The target is a SprT-like domain-containing protein from Burkholderiaceae. The site is an arginine-rich helix, the loop after it and part of the C-terminal tail, and the binder is an antibody Fv.

Target sequence: MKYAPDILLRRRCDLGLCIDERDYLREMRRLKIKSPNAFVTAGKSATMHWFDHKRGGDDLAIVCIDMMRLRKCPGTAIAALLVHEAVHVFQSIRESMGEEHPSSEFEAYSIQRISQDLMFMYQQSMKKVKRRSS

Starting design: VH: EVQLVQSGAEVKKPGSSVKVSCKASGYTFTDYDIHWVRQAPGQGLEWIGEIFTMFDKAKYNQKFKDRATLTVDKSTSTAYMELSSLRSEDTAVYYCARDGYDPLPVVFDVWGQGTLVTVSS VL: DIQMTQSPSSVSASVGDRVTITCKASQSVGDEFAWYQQKPGKSPKLLIYKVSNLQSGVPSRFSDSGSGTDFTLTISSLQPEDFATYFCQQGDDDPLTFGGGTKVEIK

The predicted pose of the binder on its target:
């Protein structure tokens, strides 16, 4: 009998990026969350939301971005913000796996991958967001 | 079966307020959001705002933000739009519409019959 | 705001004609787009949403195409009940905006 190393990743979470409060509230309705937290915490530019799926479904992390606060920020500041949120996602994944002290390489590559996924979703979202008000 | 039934026509004086009701039937009210759209005589359609019926939370077109108020009564499956500081330019047919497409784009699959609001001295 | 420019503003056509209406968005809206029909004294009725998704009960003579900024509604063979005003709508960005309308009249 062989077991794949991927068993250590079986508690993988789904990851989403949301840049619009309407979409956030629609997703909260779809997930049946009756008292959702604010889209973004007061005074912040981003919030990571964590959801445990009932009945053994995958966990879900949704990173919400206040685009109005960021409309004049350079791409490097936005990238730094997404890395910051990726750390929060990793911290929640680690806690759900019961791993208090992951190896330095596991931590580094996990945060790198989450950051890359967030940045990709951000770029796709920017193809739709109107920044060309002329 | 799925219906949005609005309150009747109103005639108002400049500076007053109007409150239009929109009663939903034939579906679970909190499963869909309600939008408000107006149409001036011989004109196109203009979006006023949206009420997230499950959360009783409104989002407004910036043009109307200071004068429009969107609310719901979940117990009667009824949405309301109130427009204050009325002017003659607010003379229009006001529609409620159900947002039937999830999650992206916003489309209106069911419309109320419309409520004519006339603002004249 | 995303400007939705419809053309033509009106068209006179005979029963059986092919009618084409265009709508141009001032920026890309992807497929977040819809067409509505409105008859005089009536509320709008959804025809097509998210490009090529025909609403239930809408005849197959209605079709659309396009993506991004340029969209087209086609009525392949005009019927007497199709004389109405047609509106496009974008659902991509707030405020939600509609085209100015195209009135289809009997010749």
């Amino acid at each position: 009998m062989k077991y794949a190393p991927d068993i250590l990743l079986r508690r993988r979470c789904d990851l989403g990026l949301c840049i619009d409060e309407r979409d956030y509230l629609r997703e909260m309705r779809r997930l049946k969350i009756k008292s959702p937290n604010a889209f973004v915490t007061a005074g912040k530019s981003a919030t990571m939301h964590w959801f445990d799926h009932k009945r053994g479904g995958d966990d879900l992390a949704i990173v919400c971005i206040d685009m109005m606060r960021l409309r004049k920020c350079p791409g490097t500041a936005i990238a730094a913000l997404l890395v910051h949120e990726a750390v929060h996602v990793f911290q929640s994944i680690r806690e759900s796996m019961g791993e208090e002290h992951p190896s330095s390489e596991f931590e580094a590559y996990s945060i790198q991958r989450i950051s890359q996924d967030l940045m990709f979703m951000y770029q796709q979202s920017m193809k739709k967001v109107k920044r060309r008000s002329s | 079966e799925v219906q949005l039934v609005q309150s009747g026509a109103e005639v108002k004086k400049p500076g007053s307020s109007v409150k239009v009701s929109c009663k939903a039937s034939g579906y679970t009210f909190t499963d869909y959001d309600i939008h408000w759209v107006r149409q001036a005589p011989g004109q196109g359609l203009e979006w006023i705002g949206e009420i997230f019926t499950m959360f009783d939370k409104a989002k407004y077109n910036q043009k109307f933000k200071d004068r429009a108020t969107l609310t719901v009564d979940k117990s009667t499956s009824t949405a309301y739009m109130e427009l204050s500081s009325l002017r003659s330019e607010d003379t229009a047919v006001y529609y409620c519409a159900r947002d039937g497409y999830d999650p992206l784009p916003v489309v209106f699959d069911v419309w109320g019959q419309g409520t004519l609001v006339t603002v004249s001295s | 705001d995303i400007q939705m420019t419809q053309s033509p503003s009106s068209v006179s056509a005979s029963v059986g004609d092919r009618v084409t209406i265009t709508c141009k968005a001032s920026q890309s809206v992807g497929d977040e787009f819809a067409w509505y029909q409105q008859k005089p004294g009536k509320s709008p009725k959804l025809l097509i949403y998210k490009v090529s998704n025909l609403q239930s009960g809408v005849p197959s003579r209605f079709s659309d195409s396009g993506s991004g900024t340029d969209f087209t509604l086609t009525i392949s063979s005009l019927q007497p009940e199709d004389f109405a005003t047609y509106f496009c709508q974008q659902g991509d960005d707030d405020p939600l905006t509609f085209g100015g309308g195209t009135k289809v009249e009997i010749k």

Every structure and outcome here comes from computation, and none has been measured at the bench. Binder residues are marked HC (heavy chain) or LC (light chain) and numbered sequentially along each chain; unmarked residues are the target's. Each design is compared with its parent, the best design so far.

The first design is HC Lys59→Asn, replacing a lysine that sits close to the like-charged Arg22. In its presence, predicted binding appears diminished. No reliable pose emerges to show why, but removing the positive charge is evidently not enough.

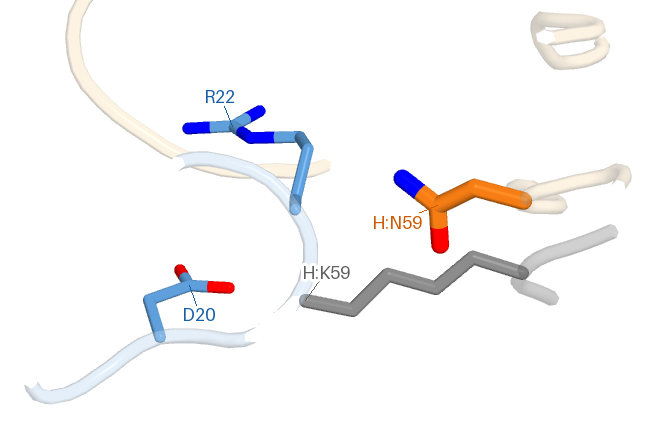
HC Lys59→Asn beside Asp20 and Arg22, with the old side chain gray, the new one orange and target residues blue. Here and below, any dashes link polar atoms that lie close in one sampled model; the text follows the consensus of the predictions, so the two can differ.

Next come HC Tyr32→Trp, HC Asp33→Glu, HC Phe55→Glu and LC Asp94→Trp. In the parent, HC Tyr32 grazes Arg29, HC Asp33 and LC Asp94 form salt bridges with Arg29 and Arg22 respectively, and HC Phe55 nestles among Leu25, Met28, Arg29, Lys34 and Pro36. Should the binder carry all four, its affinity is predicted to fall. The pose is uncertain, though a carboxylate in a largely nonpolar patch and the loss of Arg22's acidic partner are both plausible costs.

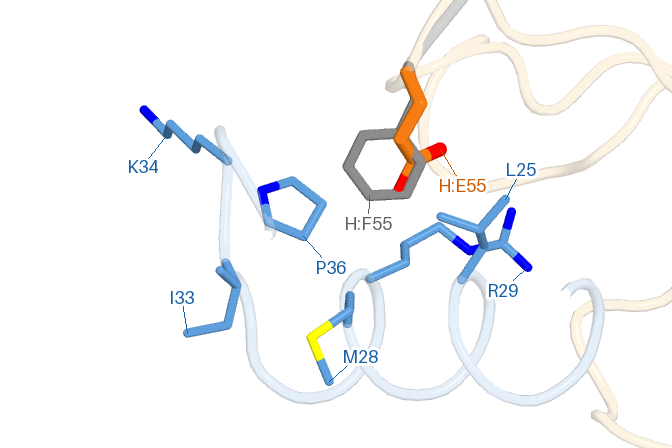
HC Phe55→Glu, overlaid on the parent's pose, among Leu25, Met28, Arg29 and Pro36.

HC Phe52→Tyr and HC Phe55→Tyr add hydroxyls to two rings, the first lying against Arg22 and Leu25, the second in the patch around Met28. So modified, the binder is expected to bind far less readily. It has no dependable pose; perhaps these snug contacts leave no room for polar tips.

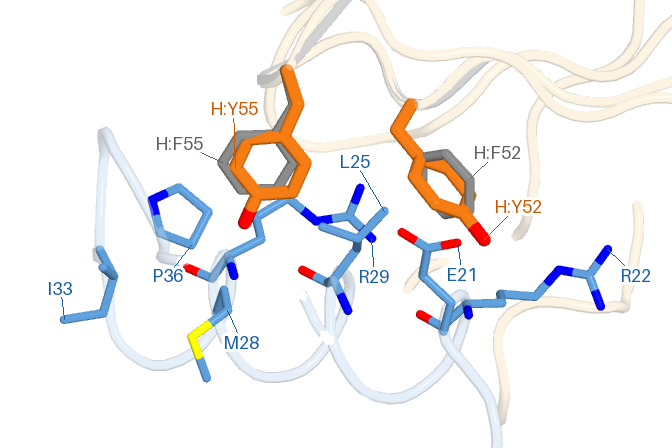
HC Phe52→Tyr and HC Phe55→Tyr, overlaid on the parent's pose, near Arg22, Leu25, Met28 and Arg29.

HC Asp33→Tyr replaces the acid paired with Arg29, while LC Leu96→Glu changes a residue that just brushes Arg22. Should both be made, modelled recognition deteriorates sharply. The geometry is unresolved, but a new acid near Arg22 may be poor compensation for trading a salt bridge for a bulky ring.

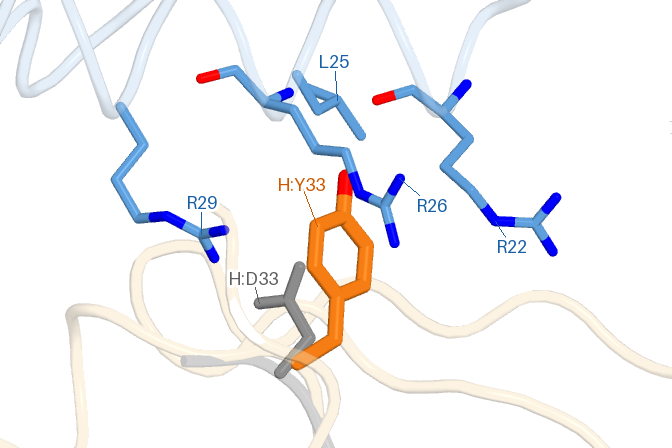
HC Asp33→Tyr, overlaid on the parent's pose, with Arg22, Leu25, Arg26 and Arg29.

HC Phe52→Tyr, at the ring against Arg22 and Leu25, now comes with LC Asp93→Phe, at a position with no steady target contact. With this pair present, computed binding appears diminished. No trustworthy pose results. The hydroxyl is again a suspect, although losing an acid against so basic a site could also matter.

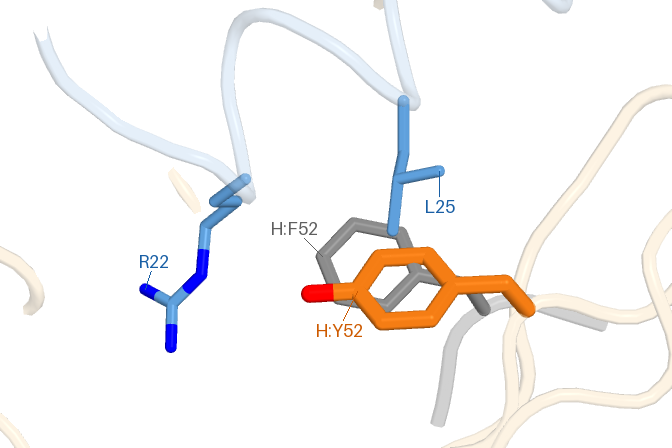
HC Phe52→Tyr next to Arg22 and Leu25.

HC Lys59→Leu revisits the lysine beside Arg22. Should the binder carry it, its predicted affinity rises. The leucine rests against Glu21, Arg22 and Leu25; elsewhere, HC Phe52 gains contact with Arg26 and HC Asp31 loses a backbone hydrogen bond to Arg29. Since asparagine also removes the charge yet fares worse, the benefit probably depends on nonpolar packing. This design becomes the parent.

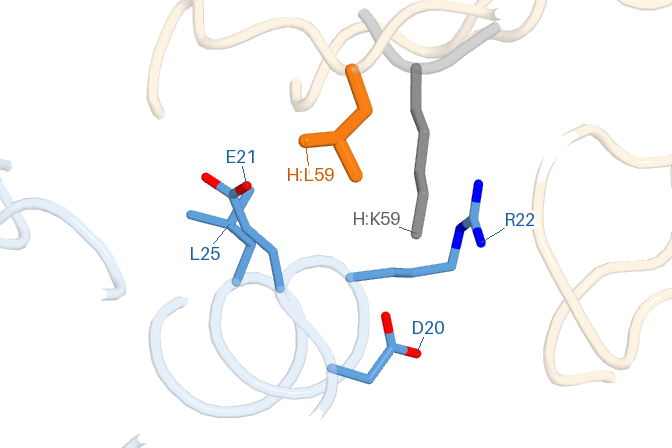
HC Lys59→Leu with Asp20, Glu21, Arg22 and Leu25.

HC Phe55→Tyr and HC Asp99→Leu alter the ring in the Met28 patch and an acid bridged to Arg26. With these, the binder is modelled to bind much less readily. It cannot be placed with confidence, but leucine cannot keep the salt bridge, and the hydroxyl may add to the cost.

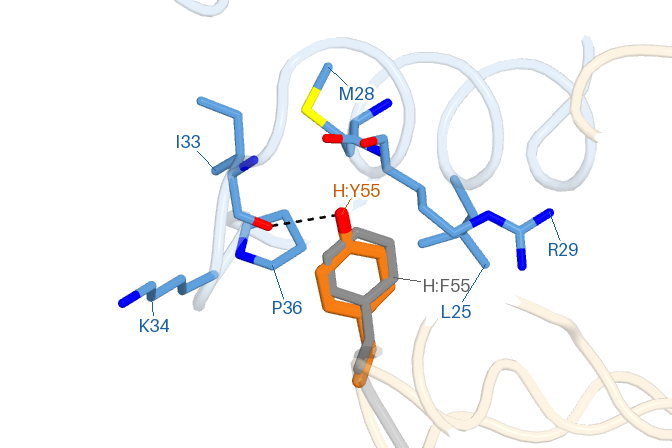
HC Phe55→Tyr among Leu25, Met28, Arg29, Lys34 and Pro36.

HC Tyr101→Gly removes a ring with no steady contact, and LC Asp92→Phe replaces an acid that skims Lys128. Should both be made, recognition is predicted to improve. HC Gly101 lightly touches Arg26, while LC Phe92 lies against Arg132 and makes a backbone hydrogen bond to it. HC Asp102 gains a salt bridge to Arg26, and LC Glu32 loses one to Lys128. Glycine may let its loop settle against the helix, though neither substitution can be credited alone. Both carry forward.

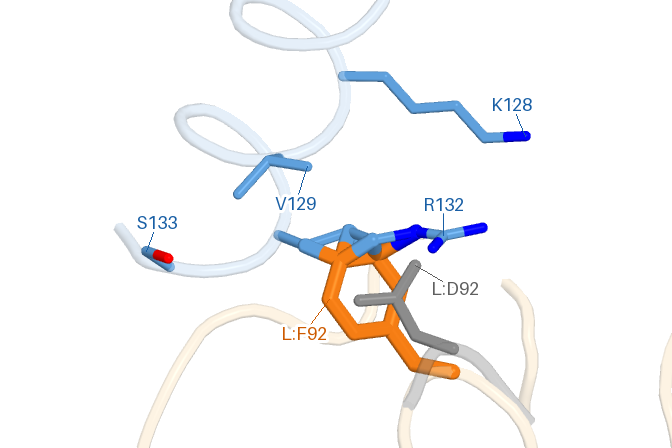
LC Asp92→Phe near Lys128, Val129, Arg132 and Ser133.

HC Asp102→Trp replaces the acid that now leans on Arg26 and pairs with its charge. In its presence, predicted binding appears greatly diminished. The tryptophan lies against Arg30 instead, and HC Val106 loses contact with Arg22. A larger surface apparently cannot make up for the salt bridge.

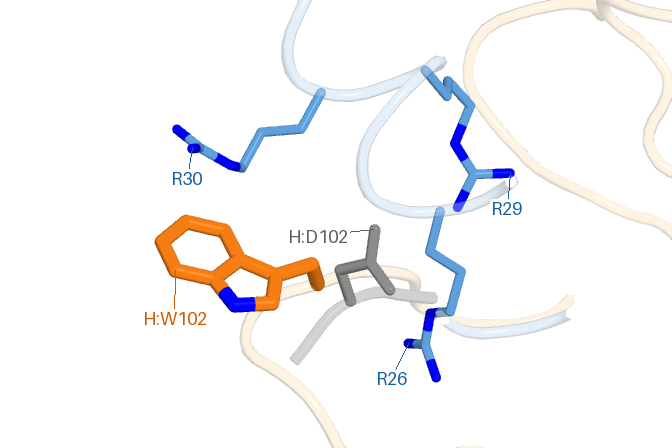
HC Asp102→Trp with Arg26, Arg29 and Arg30.

The next design pairs HC Phe52→Tyr with HC Met54→Glu. The parent's ring contacts Arg22, Leu25 and Arg26, and its methionine contacts Arg29, Lys32 and Lys34. Should the binder carry both, its computed affinity falls steeply. No convincing pose is found. Glutamate looks suited to those basic neighbours, but lost methionine packing or the added hydroxyl may outweigh any attraction.

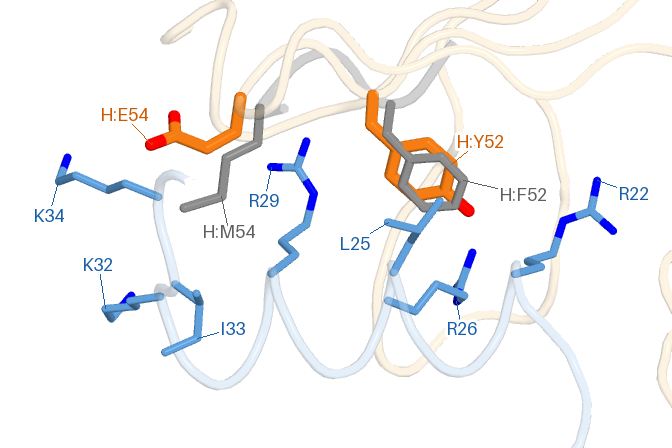
HC Phe52→Tyr and HC Met54→Glu near Arg22, Leu25, Arg26, Arg29, Lys32 and Lys34.

HC Glu50→Tyr changes an acid that lies along Arg22 and forms a salt bridge with it. With this one substitution, the binder is expected to bind far less readily. The pose is unreliable, but the likely cause is the lost charge pair, possibly compounded by crowding from the ring.

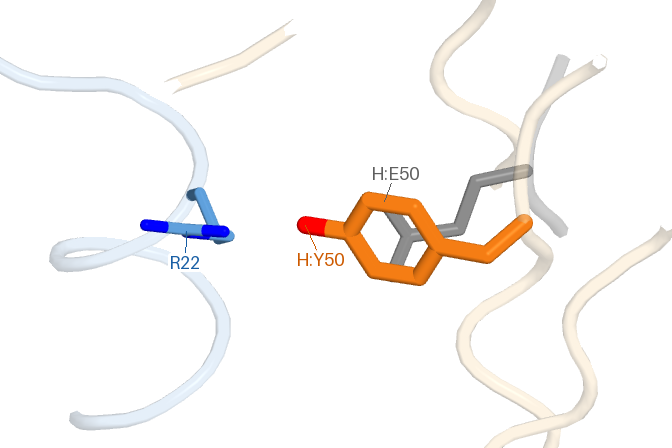
HC Glu50→Tyr beside Arg22.

Another design combines HC Thr30→Gly, HC Phe52→Ile, LC Ser28→Glu and LC Leu96→His. HC Phe52 sits firmly on the helix, whereas HC Thr30 only grazes Arg29, LC Ser28 grazes Arg131 and Arg132, and LC Leu96 grazes Arg22. Should these be made, predicted recognition deteriorates badly. With no clear pose, blame is hard to assign, but branched isoleucine may be a poor stand-in for a flat ring.

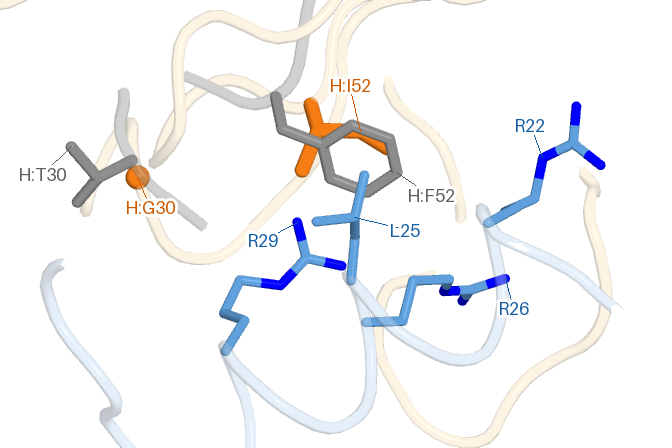
HC Phe52→Ile and HC Thr30→Gly with Arg22, Leu25, Arg26 and Arg29.

HC Asp31→Trp and HC Lys57→Val replace an acid in glancing contact with Arg29 and a lysine resting on Leu25. In their presence, modelled binding appears much diminished. The binder's placement is uncertain. Valine may be too short to reach Leu25, or tryptophan too bulky beside Arg29.

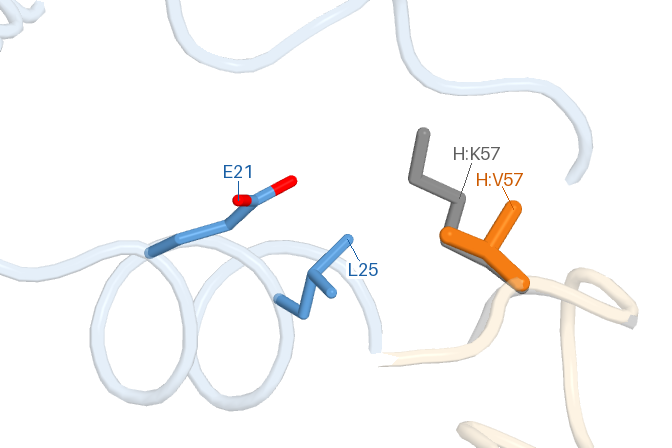
HC Lys57→Val, overlaid on the parent's pose, near Glu21 and Leu25.

Now take HC Asp33→Ser, LC Val29→Lys, LC Phe92→Asn and LC Leu96→Thr. In the parent, HC Asp33 forms a salt bridge with Arg29, LC Val29 has no steady contact, LC Phe92 engages Arg132, and LC Leu96 brushes Arg22. Should the binder carry all four, its predicted affinity rises substantially, and they are kept.

HC Ser33 hydrogen-bonds to Arg29, LC Lys29 and LC Asn92 just reach Val129 and Lys130 respectively, and LC Thr96 makes no lasting contact. HC Phe52 trades Arg22 for Arg29, and HC Met54 lets go of Lys32. The small serine may give Arg29 room to settle against HC Phe52 and HC Asp102, but the contacts do not fully explain so large a gain or single out one substitution.

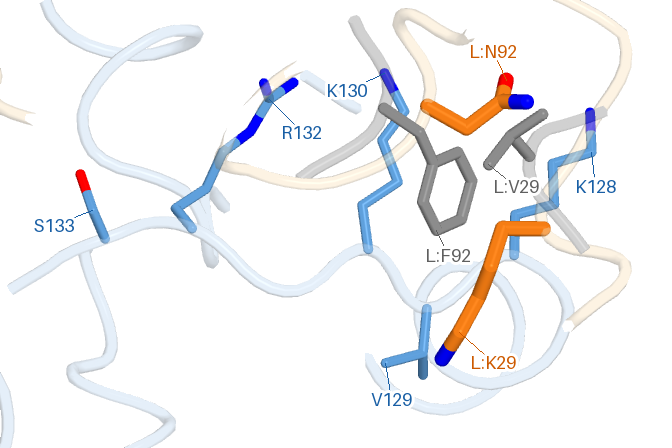
LC Phe92→Asn and LC Val29→Lys near Lys128, Val129, Lys130 and Arg132.

That design is the best overall, and is predicted to bind far better than the start. It carries HC Asp33→Ser, HC Lys59→Leu, HC Tyr101→Gly, LC Val29→Lys, LC Asp92→Asn and LC Leu96→Thr.

Final design: VH: EVQLVQSGAEVKKPGSSVKVSCKASGYTFTDYSIHWVRQAPGQGLEWIGEIFTMFDKALYNQKFKDRATLTVDKSTSTAYMELSSLRSEDTAVYYCARDGGDPLPVVFDVWGQGTLVTVSS VL: DIQMTQSPSSVSASVGDRVTITCKASQSKGDEFAWYQQKPGKSPKLLIYKVSNLQSGVPSRFSDSGSGTDFTLTISSLQPEDFATYFCQQGNDDPTTFGGGTKVEIK

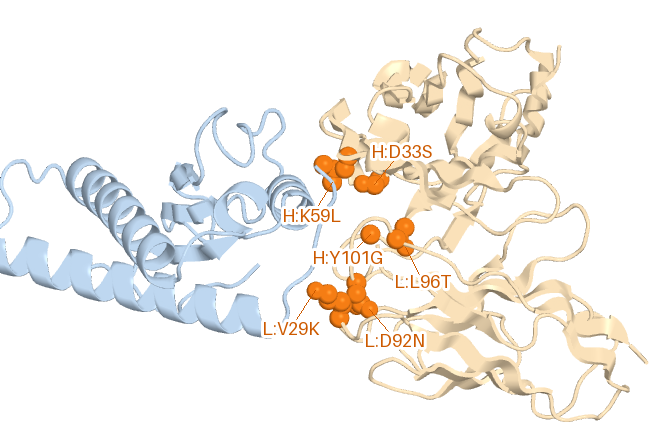
The final complex, with the target pale blue, the binder pale orange and side chains that differ from the start as orange spheres.

The predictions favor a binder that meets the helix's arginines with well-placed acids: HC Glu50 and LC Asp94 for Arg22, HC Asp99 for Arg26, and HC Asp102 for both Arg26 and Arg29. A small hydrogen-bonding residue suffices at HC position 33. Around Leu25, they favor nonpolar packing from HC Phe52, HC Phe55, HC Leu59 and the long side chain of HC Lys57, flanked by HC Met54 on Arg29 and HC Val106 on Arg22. Close contact with the C-terminal tail seems dispensable.

They argue against replacing the paired acids with bulky uncharged residues, and against asparagine at HC position 59. Both phenylalanines also look best left alone: every design that changes either, even to tyrosine, fares worse, although always alongside other substitutions.